# Tuning a minibinder against Arthrobacter HPr

On one face of HPr, a phosphocarrier protein from Arthrobacter, helices and their adjoining loops form a patch of alanine, valine, leucine and methionine, bordered by arginines and other polar residues. A 94-residue minibinder is designed to cover this surface.

Target sequence: MYTRKATIAASVGLHARPAAVFVRAVNKTGLPITLAKAGLAPVDGRSLLEVMSADFACGCEVEIAVAAGSHDDSHVRRAIDQLAQLLLTDLTDPA

Starting binder sequence: SFKKLEKAFRALLKEVRALGGDAELLGKFYRSIRGSLSKKKFAKFLRAIRNAIRKAKAAAAKAGEKPVSPKVLKKALNEGLVDFVEENIPANAQ

Co-folded model of the target and the binder:
């Protein structure tokens, strides 16, 4: 299964508005996206409450994956790549 | 007043718990953003939660079900809180 690692660029981490922007992007994919720190249980990337409670700090490396299920491989790859690129953007800064 | 708003929030937490929602996570979420809340923003926060509950109840009624689905409530809360944060919380809030 395709997965990708990304480092959180937002200076405040995935907190408040950066978290909301990311979670909205996850929900637009229509996929059950998960986020995990190394060695820790994944959290539901569709849930703002879970993402913010996981304390994904600036500089934290996370793994982006899709929860088990039947999904189109090219859709999954494009979605994960887009989400990884979003995490590499400092979402604290204006576009 | 903030005192009245916090009392209203505690009542909403009880309602979320009674409907099968994760009141503990919602409480943790509030504590993480409360430093960014004016009284006006706090009232909007409560309105977002009330609207999510109303939507979940409407969905249950439309489906002919009396009990609110916890999954429908979770989705409605997520949508409402994402909108609330993007509209009301500064991008650099900690």
């Amino acid at each position: 299964m395709y997965t990708r690692k990304a480092t959180i660029a937002a200076s405040v981490g995935l907190h408040a508005r950066p978290a909301a922007v990311f979670v909205r992007a996850v929900n637009k994919t229509g996929l059950p996206i998960t986020l995990a720190k190394a060695g820790l249980a994944p959290v539901d990337g569709r849930s703002l409450l879970e993402v913010m409670s996981a304390d994904f700090a600036c500089g934290c490396e996370v793994e982006i994956a899709v929860a088990a299920g039947s999904h189109d491989d090219s859709h999954v790859r494009r979605a994960i790549d887009q989400l990884a690129q979003l995490l590499l953007t400092d979402l604290t800064d204006p576009a | 007043s903030f005192k009245k708003l916090e009392k209203a929030f505690r009542a909403l937490l009880k309602e979320v718990r009674a409907l099968g929602g994760d009141a503990e996570l919602l409480g943790k979420f509030y504590r993480s953003i409360r430093g960014s809340l004016s009284k006006k923003k706090f009232a909007k926060f409560l309105r977002a939660i009330r609207n999510a509950i109303r939507k979940a109840k409407a969905a249950a009624a439309k489906a002919g079900e009396k009990p609110v689905s916890p999954k429908v409530l979770k989705k409605a809360l997520n949508e409402g809180l994402v909108d609330f944060v993007e509209e009301n919380i500064p991008a650099n809030a900690q």

The binder's helix 2 lies against target Leu48, Leu49, Met52 and Ser53. Its helix 4 crosses target Ala16, Ala20 and Arg24, and its tail loop reaches target His15 and Arg17.

All structures here are computer models, and every effect on binding is predicted from them rather than measured. Each variant is made from, and compared with, the best design so far, called the template.

## Phe29→Trp + Gln94→Arg

Binder Phe29, in helix 2, rests against target Leu48, Leu49 and Met52, while the backbone of the terminal Gln94 hydrogen-bonds to target His15. Per the model, binding after these changes moves little either way, so the template stays.

Trp29 no longer touches Leu48, Arg94 finds no steady partner, and binder Lys28 leaves target Ser53. The larger ring appears to buy no extra coverage.

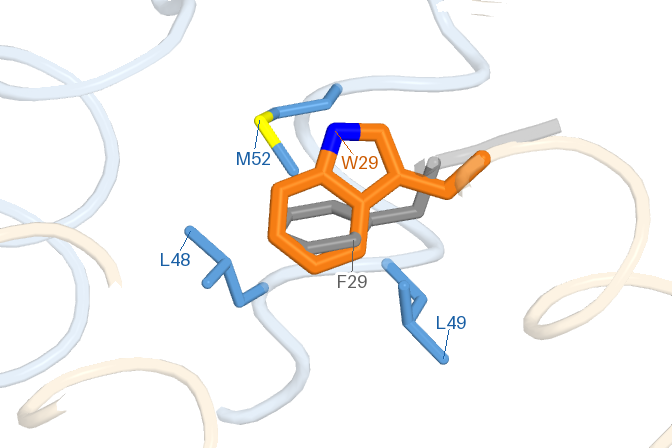
Phe29→Trp, with the old side chain in gray, the new one in orange, and target Leu48, Leu49 and Met52 in blue. Only one of the repeated predictions is pictured each time, with dashes for its possible hydrogen bonds; the text counts only contacts that most of the models share.

## Val85→Phe + Gln94→Leu

Val85, in helix 4, sits over target Ala16 and Ala20, and Gln94 bonds to target His15. Carrying both changes, the binder forms a far weaker predicted interaction than the template.

Phe85 trades Ala20 for target Leu48 and Met52, while Leu94 touches target Val12 and His15 without the hydrogen bond. The ring may be too bulky, though either change could be responsible.

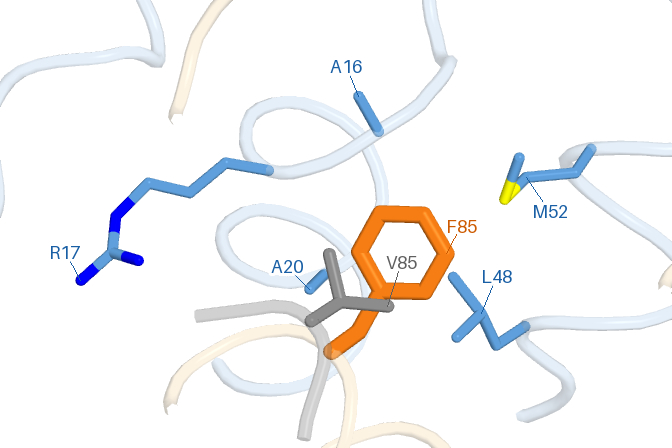
Val85→Phe among target Ala16, Ala20, Leu48 and Met52.

## Gln94→Trp

This variant changes only the terminal residue, whose backbone bonds to target His15. With tryptophan there, the hold on the target is expected to weaken.

Trp94 leans on His15 and hydrogen-bonds to it, but binder Ile89 and Ala91 lose their contacts with target Arg17, touching target Ala16 and Pro18 instead. Accommodating the ring may pull the tail out of position.

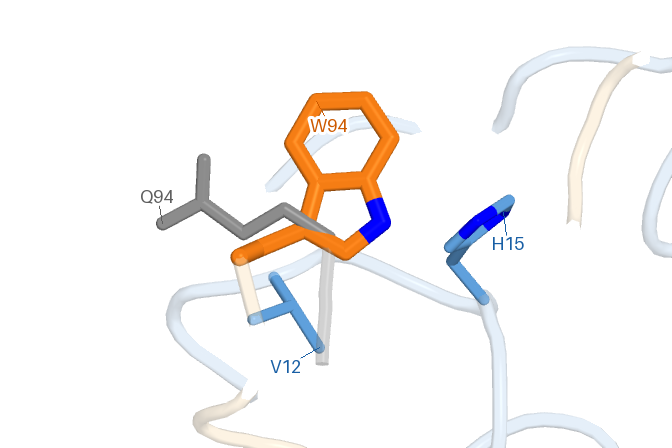
Gln94→Trp beside target Val12 and His15.

## Leu25→Val

Leu25, in helix 2, meets target Leu49. Modelled binding after the change falls far below the template's.

Val25 still touches Leu49, and the only contact lost is a distant one, between binder Ala91 and target Arg17. That hardly explains the drop. Valine is shorter and branches next to the backbone, which may suit this helix poorly.

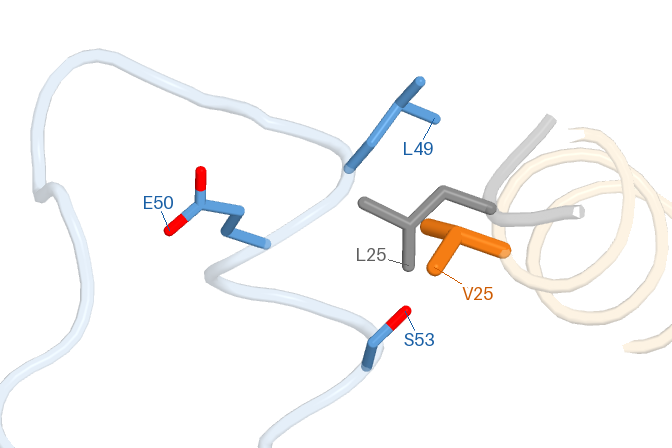
Leu25→Val near target Leu49, Glu50 and Ser53.

## Asp83→Asn

Asp83, in helix 4, forms a salt bridge with target Arg24. Carrying asparagine, the binder is predicted to interact more strongly, and this variant becomes the template.

Asn83 keeps Arg24 as a partner through a hydrogen bond. A negative charge seems unnecessary here, although the contacts do not show why removing it helps.

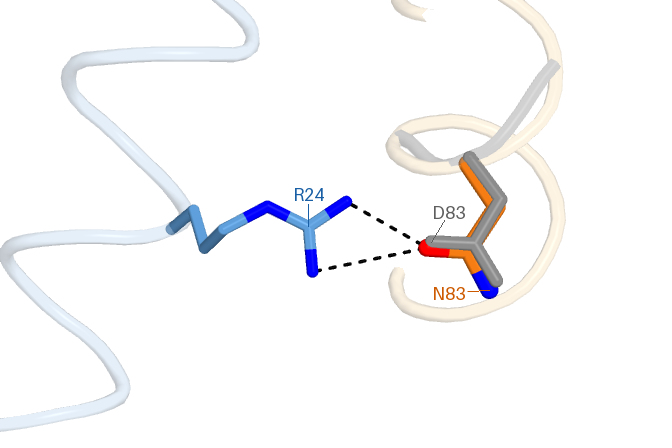
Asp83→Asn facing target Arg24.

## Glu86→Asp + Asn92→Tyr

Glu86, in helix 4, pairs with the charge of target Arg24, and Asn92 in the tail only grazes target Val12. When both changes are applied, the modelled interaction weakens sharply.

Asp86 forms salt bridges with target Arg17 and Arg24, and Tyr92 stays peripheral. The tail, however, loses its backbone hydrogen bonds to target Arg17 and His15, which may outweigh the added charge pairing.

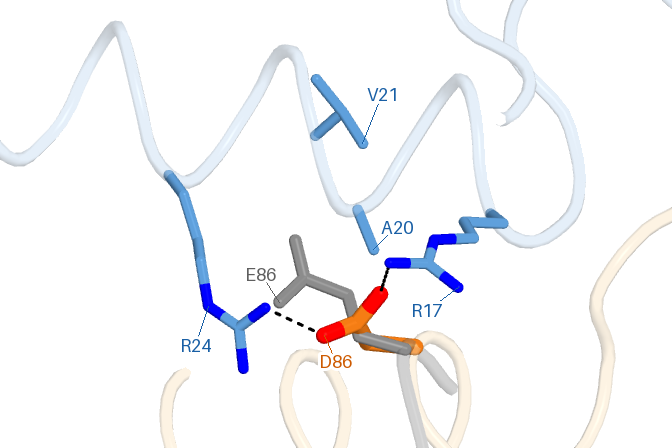
Glu86→Asp with target Arg17, Ala20, Val21 and Arg24.

## Leu25→Ile

Leu25, which lies against target Leu49, is exchanged for its isomer. Per the model, binding moves steeply downward.

Ile25 touches target Glu50 and Ser53 as well as Leu49, so wider contact need not mean a better fit. Isoleucine shares valine's branching next to the backbone, suggesting that leucine's shape is what matters.

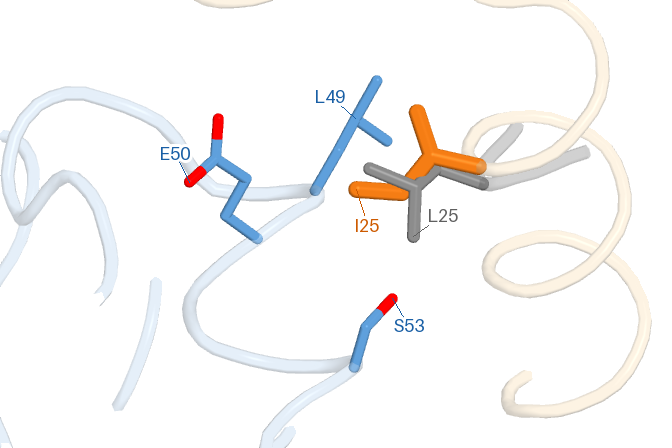
Leu25→Ile against target Leu49, Glu50 and Ser53.

## Glu86→Ile + Asn92→Asp

Glu86 holds its salt bridge to target Arg24, while Asn92 skims target Val12. With these changes, the binder forms a stronger predicted interaction, and both pass into the template.

Ile86 lies across target Ala20, Val21 and Arg24. Asp92 remains marginal, and binder Asn83 loses its hydrogen bond. Covering that largely nonpolar surface is a plausible source of the gain, but the changes are not tested separately.

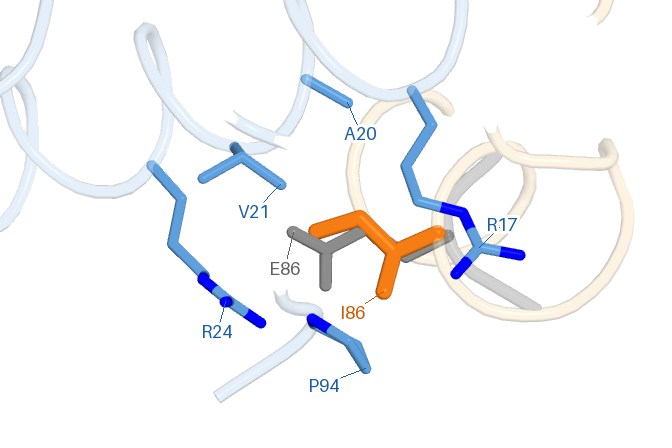
Glu86→Ile with target Ala20, Val21, Arg24 and their neighbors.

## Gly27→Phe

Gly27, in helix 2, has no steady contact with the target. When phenylalanine replaces it, binding is expected to stay about the same, and the template keeps glycine.

The ring finds no lasting partner either, probably because it points away from the interface. Binder Lys28 loses its bond to the backbone of target Ser53 at little apparent cost.

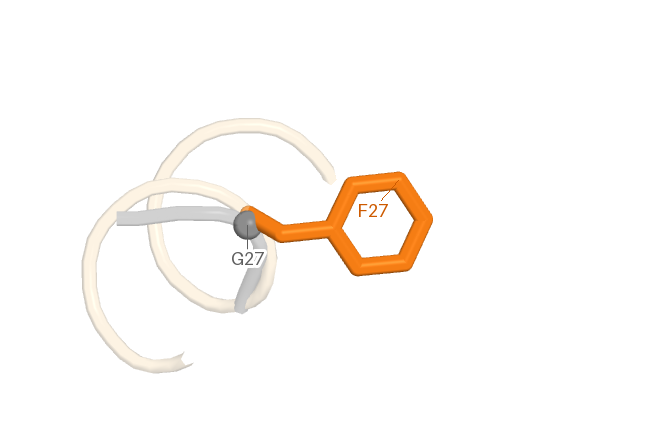
Gly27→Phe, with no target residue close enough to draw.

## Ile86→Gly + Ala91→Tyr

Ile86 covers target Ala20, Val21 and Arg24, and the tail's Ala91 touches target Arg17 and Thr92. Computed binding after these changes drops far below the template's.

Gly86 offers only a backbone hydrogen bond to Arg17. Tyr91 adds target Pro18, while the tail's bond to target His15 disappears. Stripping away isoleucine probably costs both nonpolar coverage and helix stability, though tyrosine may contribute.

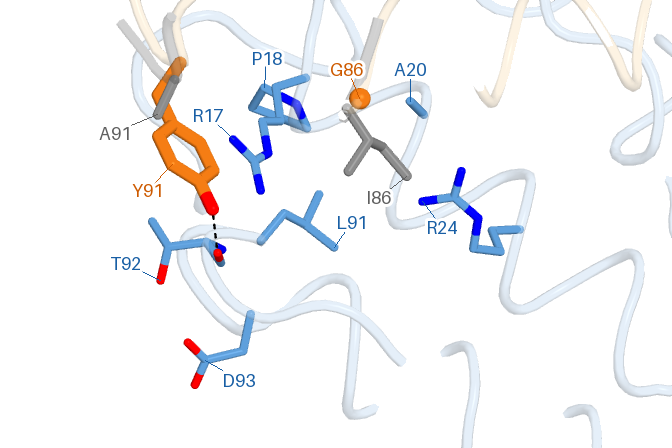
Ile86→Gly + Ala91→Tyr near target Arg17, Pro18, Ala20, Arg24 and Thr92.

## Lys14→Pro + Val85→Leu

Lys14, in helix 1, makes no steady target contact, whereas Val85 touches target Ala16, Arg17 and Ala20. Carrying this pair, the binder is predicted to grip more tightly, and the variant becomes the template.

Leu85 keeps both alanines and reaches target Leu48 in place of Arg17, plausibly joining neighboring nonpolar surfaces. Pro14 stays off the interface. Proline usually strains a helix, and its own effect here is unknown.

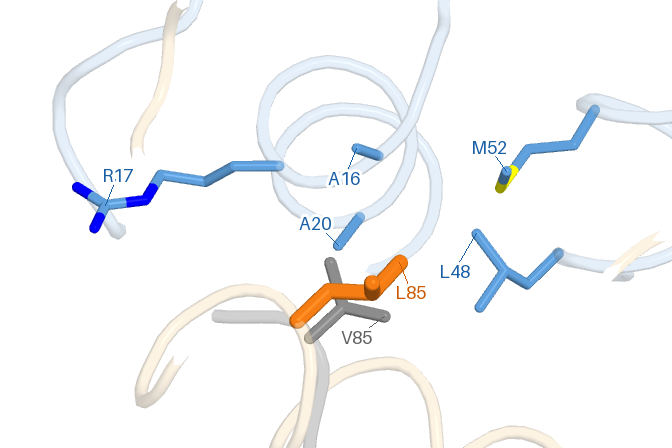
Val85→Leu among target Ala16, Arg17, Ala20, Leu48 and Met52.

## Asn83→Asp

In the current template, Asn83 again hydrogen-bonds to target Arg24. When the original aspartate returns, predicted binding persists essentially unchanged, so asparagine stays.

Asp83 restores the salt bridge. Asparagine's earlier advantage may depend on its surroundings, perhaps on the nearby negative charge of binder Glu86, which is now gone.

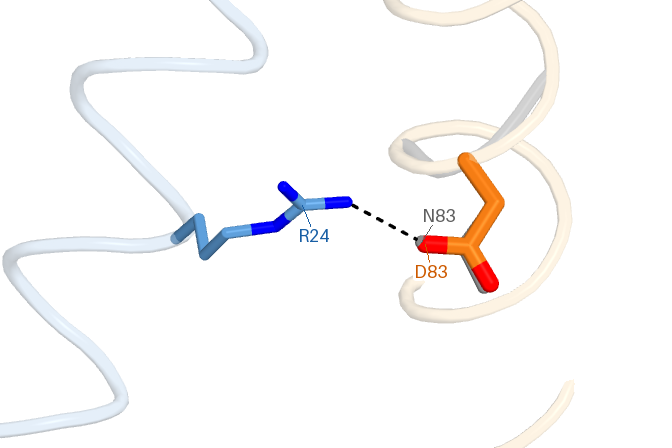
Asn83→Asp beside target Arg24.

## Leu85→Phe + Ile89→Met

Leu85 spans target Ala16, Ala20 and Leu48, and the backbone of the tail's Ile89 bonds to target Arg17. Per the model, binding after these changes moves sharply downward.

Phe85 again gains target Met52 at the expense of Ala20. Met89 only brushes Arg17, and binder Lys28 loses its hydrogen bonding to target Ser53. Both Phe85 variants point toward crowding, although neither isolates the ring.

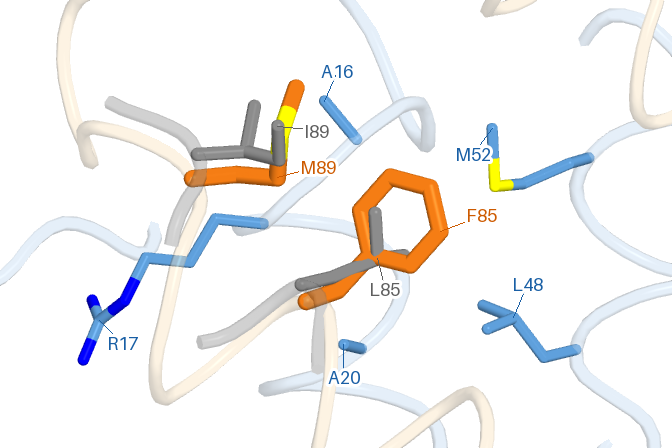
Leu85→Phe + Ile89→Met with target Ala16, Arg17, Ala20, Leu48 and Met52.

## Ile86→Glu + Gln94→Asp

Ile86 now touches the target's Pro94 along with its Ala20, Val21 and Arg24, and binder Gln94 bonds to target His15. Carrying both acidic residues, the binder forms a weaker modelled interaction than the template.

Asp94 preserves the backbone bond. Glu86 regains the Arg24 salt bridge but gives up Val21 and Pro94, supporting the idea that nonpolar coverage is worth more here.

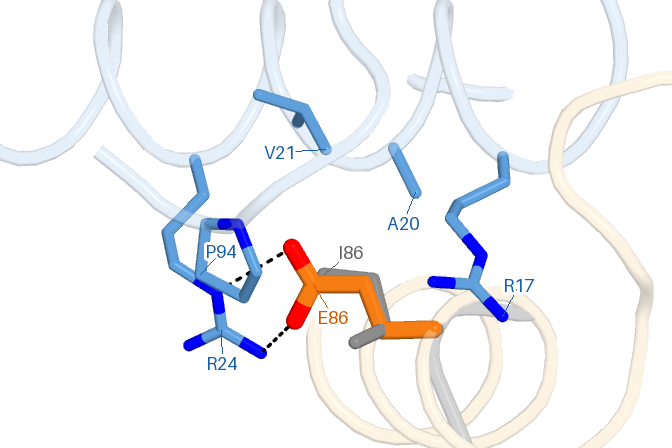
Ile86→Glu near target Ala20, Val21, Arg24 and Pro94.

## Lys28→Gln

Lys28, in helix 2, lies against target Ser53 and hydrogen-bonds to its backbone and side chain. With glutamine in place, binding is expected to hold roughly steady, leaving the template as it is.

Gln28 still hydrogen-bonds to Ser53 but drops the other contacts. Lysine's charge and reach seem dispensable.

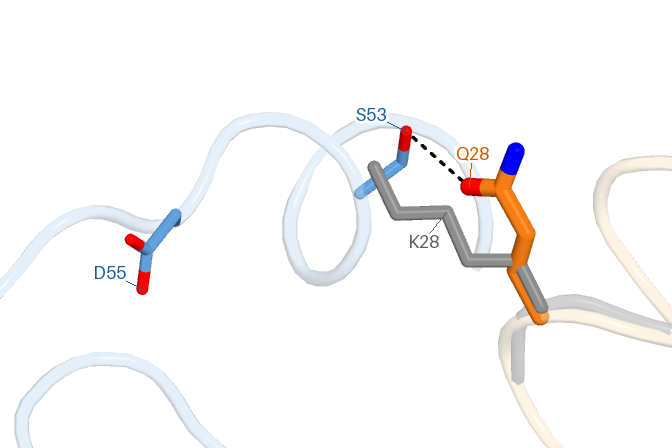
Lys28→Gln beside target Ser53 and Asp55.

## Lys28→His + Pro90→Asp

Lys28 engages target Ser53, while Pro90 in the tail scarcely reaches target Arg17. Computed binding moves neither clearly up nor down, and neither change is kept.

His28 makes no steady target contact, and Asp90 remains at the fringe. The link to Ser53 therefore appears to contribute little.

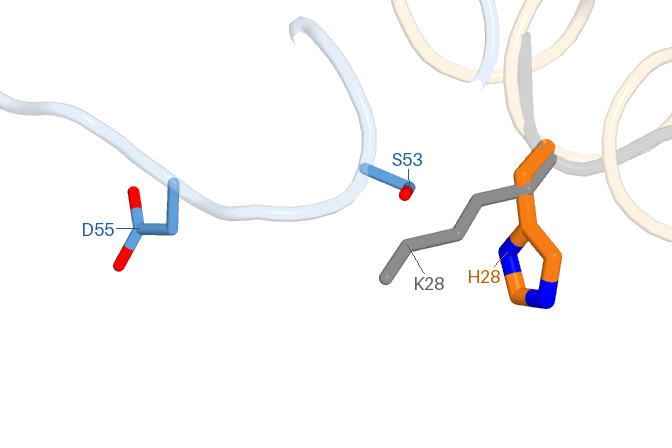
Lys28→His near target Ser53 and Asp55.

## Val82→Ile + Ile86→Asp

Val82, in helix 4, nestles among target Ala20, Val23, Arg24 and Leu48, beside the patch that Ile86 covers. Carrying these changes, the binder is predicted to interact more weakly than the template.

Ile82 loses Arg24, and Asp86 makes only a salt bridge to it, abandoning target Ala20, Val21 and Pro94. Lost coverage is again a likely cause, though Ile82 may share the blame.

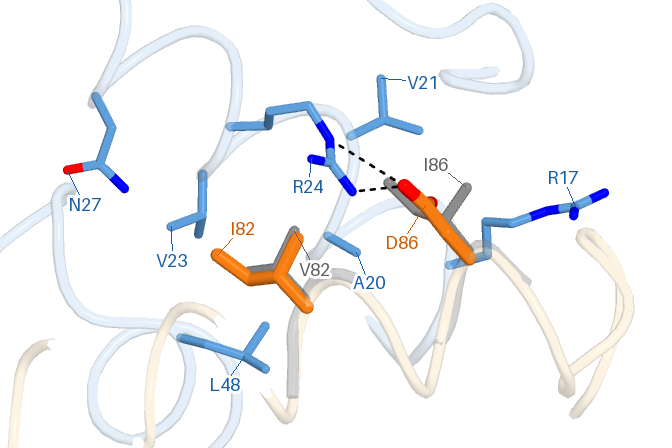
Val82→Ile + Ile86→Asp with target Ala20, Val21, Val23, Arg24 and Leu48.

## Leu85→Lys + Ile89→Leu

Leu85 sits on target Ala16, Ala20 and Leu48, and Ile89 bonds through its backbone to target Arg17. When both are replaced, binding is expected to weaken greatly.

The model cannot place this binder reliably, so its contacts are unknown. Burying lysine's charge against a nonpolar surface is a reasonable suspect, but Leu89 cannot be excluded.

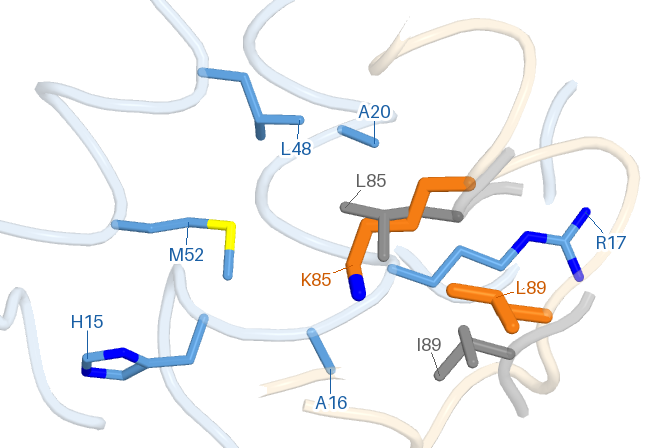
Leu85→Lys + Ile89→Leu with target Ala16, Arg17, Ala20 and Leu48.

## Leu25→Phe + Lys74→Thr

Leu25 touches target Leu49 and Glu50, while Lys74, in helix 4, has no steady target partner in this template. Per the model, binding after these changes falls a long way.

Phe25 retains only Leu49, Thr74 stays unengaged, and binder Lys28 separates from target Ser53. Since that link seems expendable, its loss may be a symptom of the ring displacing helix 2. An effect of Thr74 remains possible.

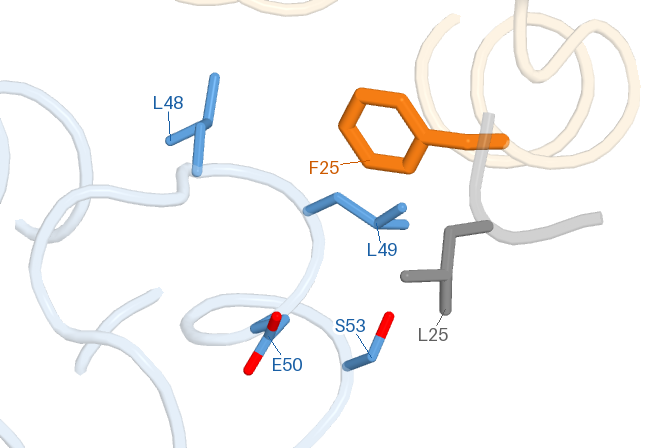
Leu25→Phe near target Leu48, Leu49, Glu50 and Ser53.

## Lys14→Pro + Asp83→Asn + Val85→Leu + Glu86→Ile + Asn92→Asp

The best design overall carries these five changes. Its predicted binding is far better than the starting design's, and its interface is modelled with confidence.

Final binder sequence: SFKKLEKAFRALLPEVRALGGDAELLGKFYRSIRGSLSKKKFAKFLRAIRNAIRKAKAAAAKAGEKPVSPKVLKKALNEGLVNFLIENIPADAQ

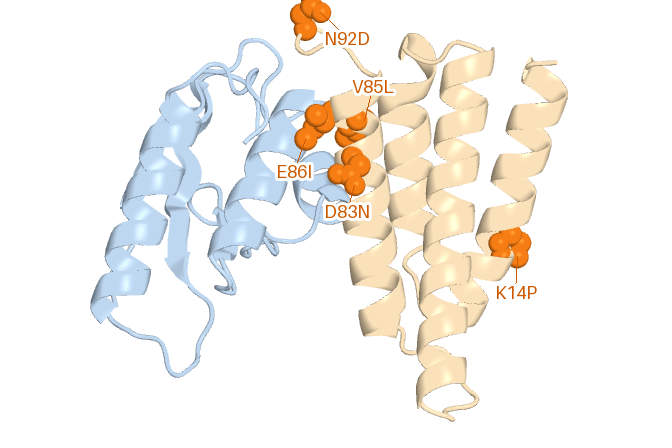
The final complex, with the target in pale blue, the binder in pale orange, and side chains that differ from the start as orange spheres.

## What this target wants from a binder

The predictions favor medium-sized aliphatic side chains along binder helix 4: Val82 against target Ala20, Val23 and Leu48, leucine at 85 spanning target Ala16, Ala20 and Leu48, and isoleucine at 86 covering target Ala20, Val21 and Arg24. They disfavor phenylalanine or lysine at 85 and glycine or acidic residues at 86, though all of that evidence comes from paired changes.

On binder helix 2, they favor leucine at 25 against target Leu49, with valine and isoleucine far behind and phenylalanine suspect. An aromatic residue at 29 covers target Leu49 and Met52, while position 28 tolerates other polar side chains.

Around this core, the favored design uses hydrogen bonds. Binder Asn78, never varied, meets the backbone of target Arg46 and Leu48, and Asn83 meets target Arg24, where aspartate ultimately serves about as well. The predictions also favor keeping the tail's backbone bonded to target His15 and Arg17, and give no support to loading that loop with large aromatic rings.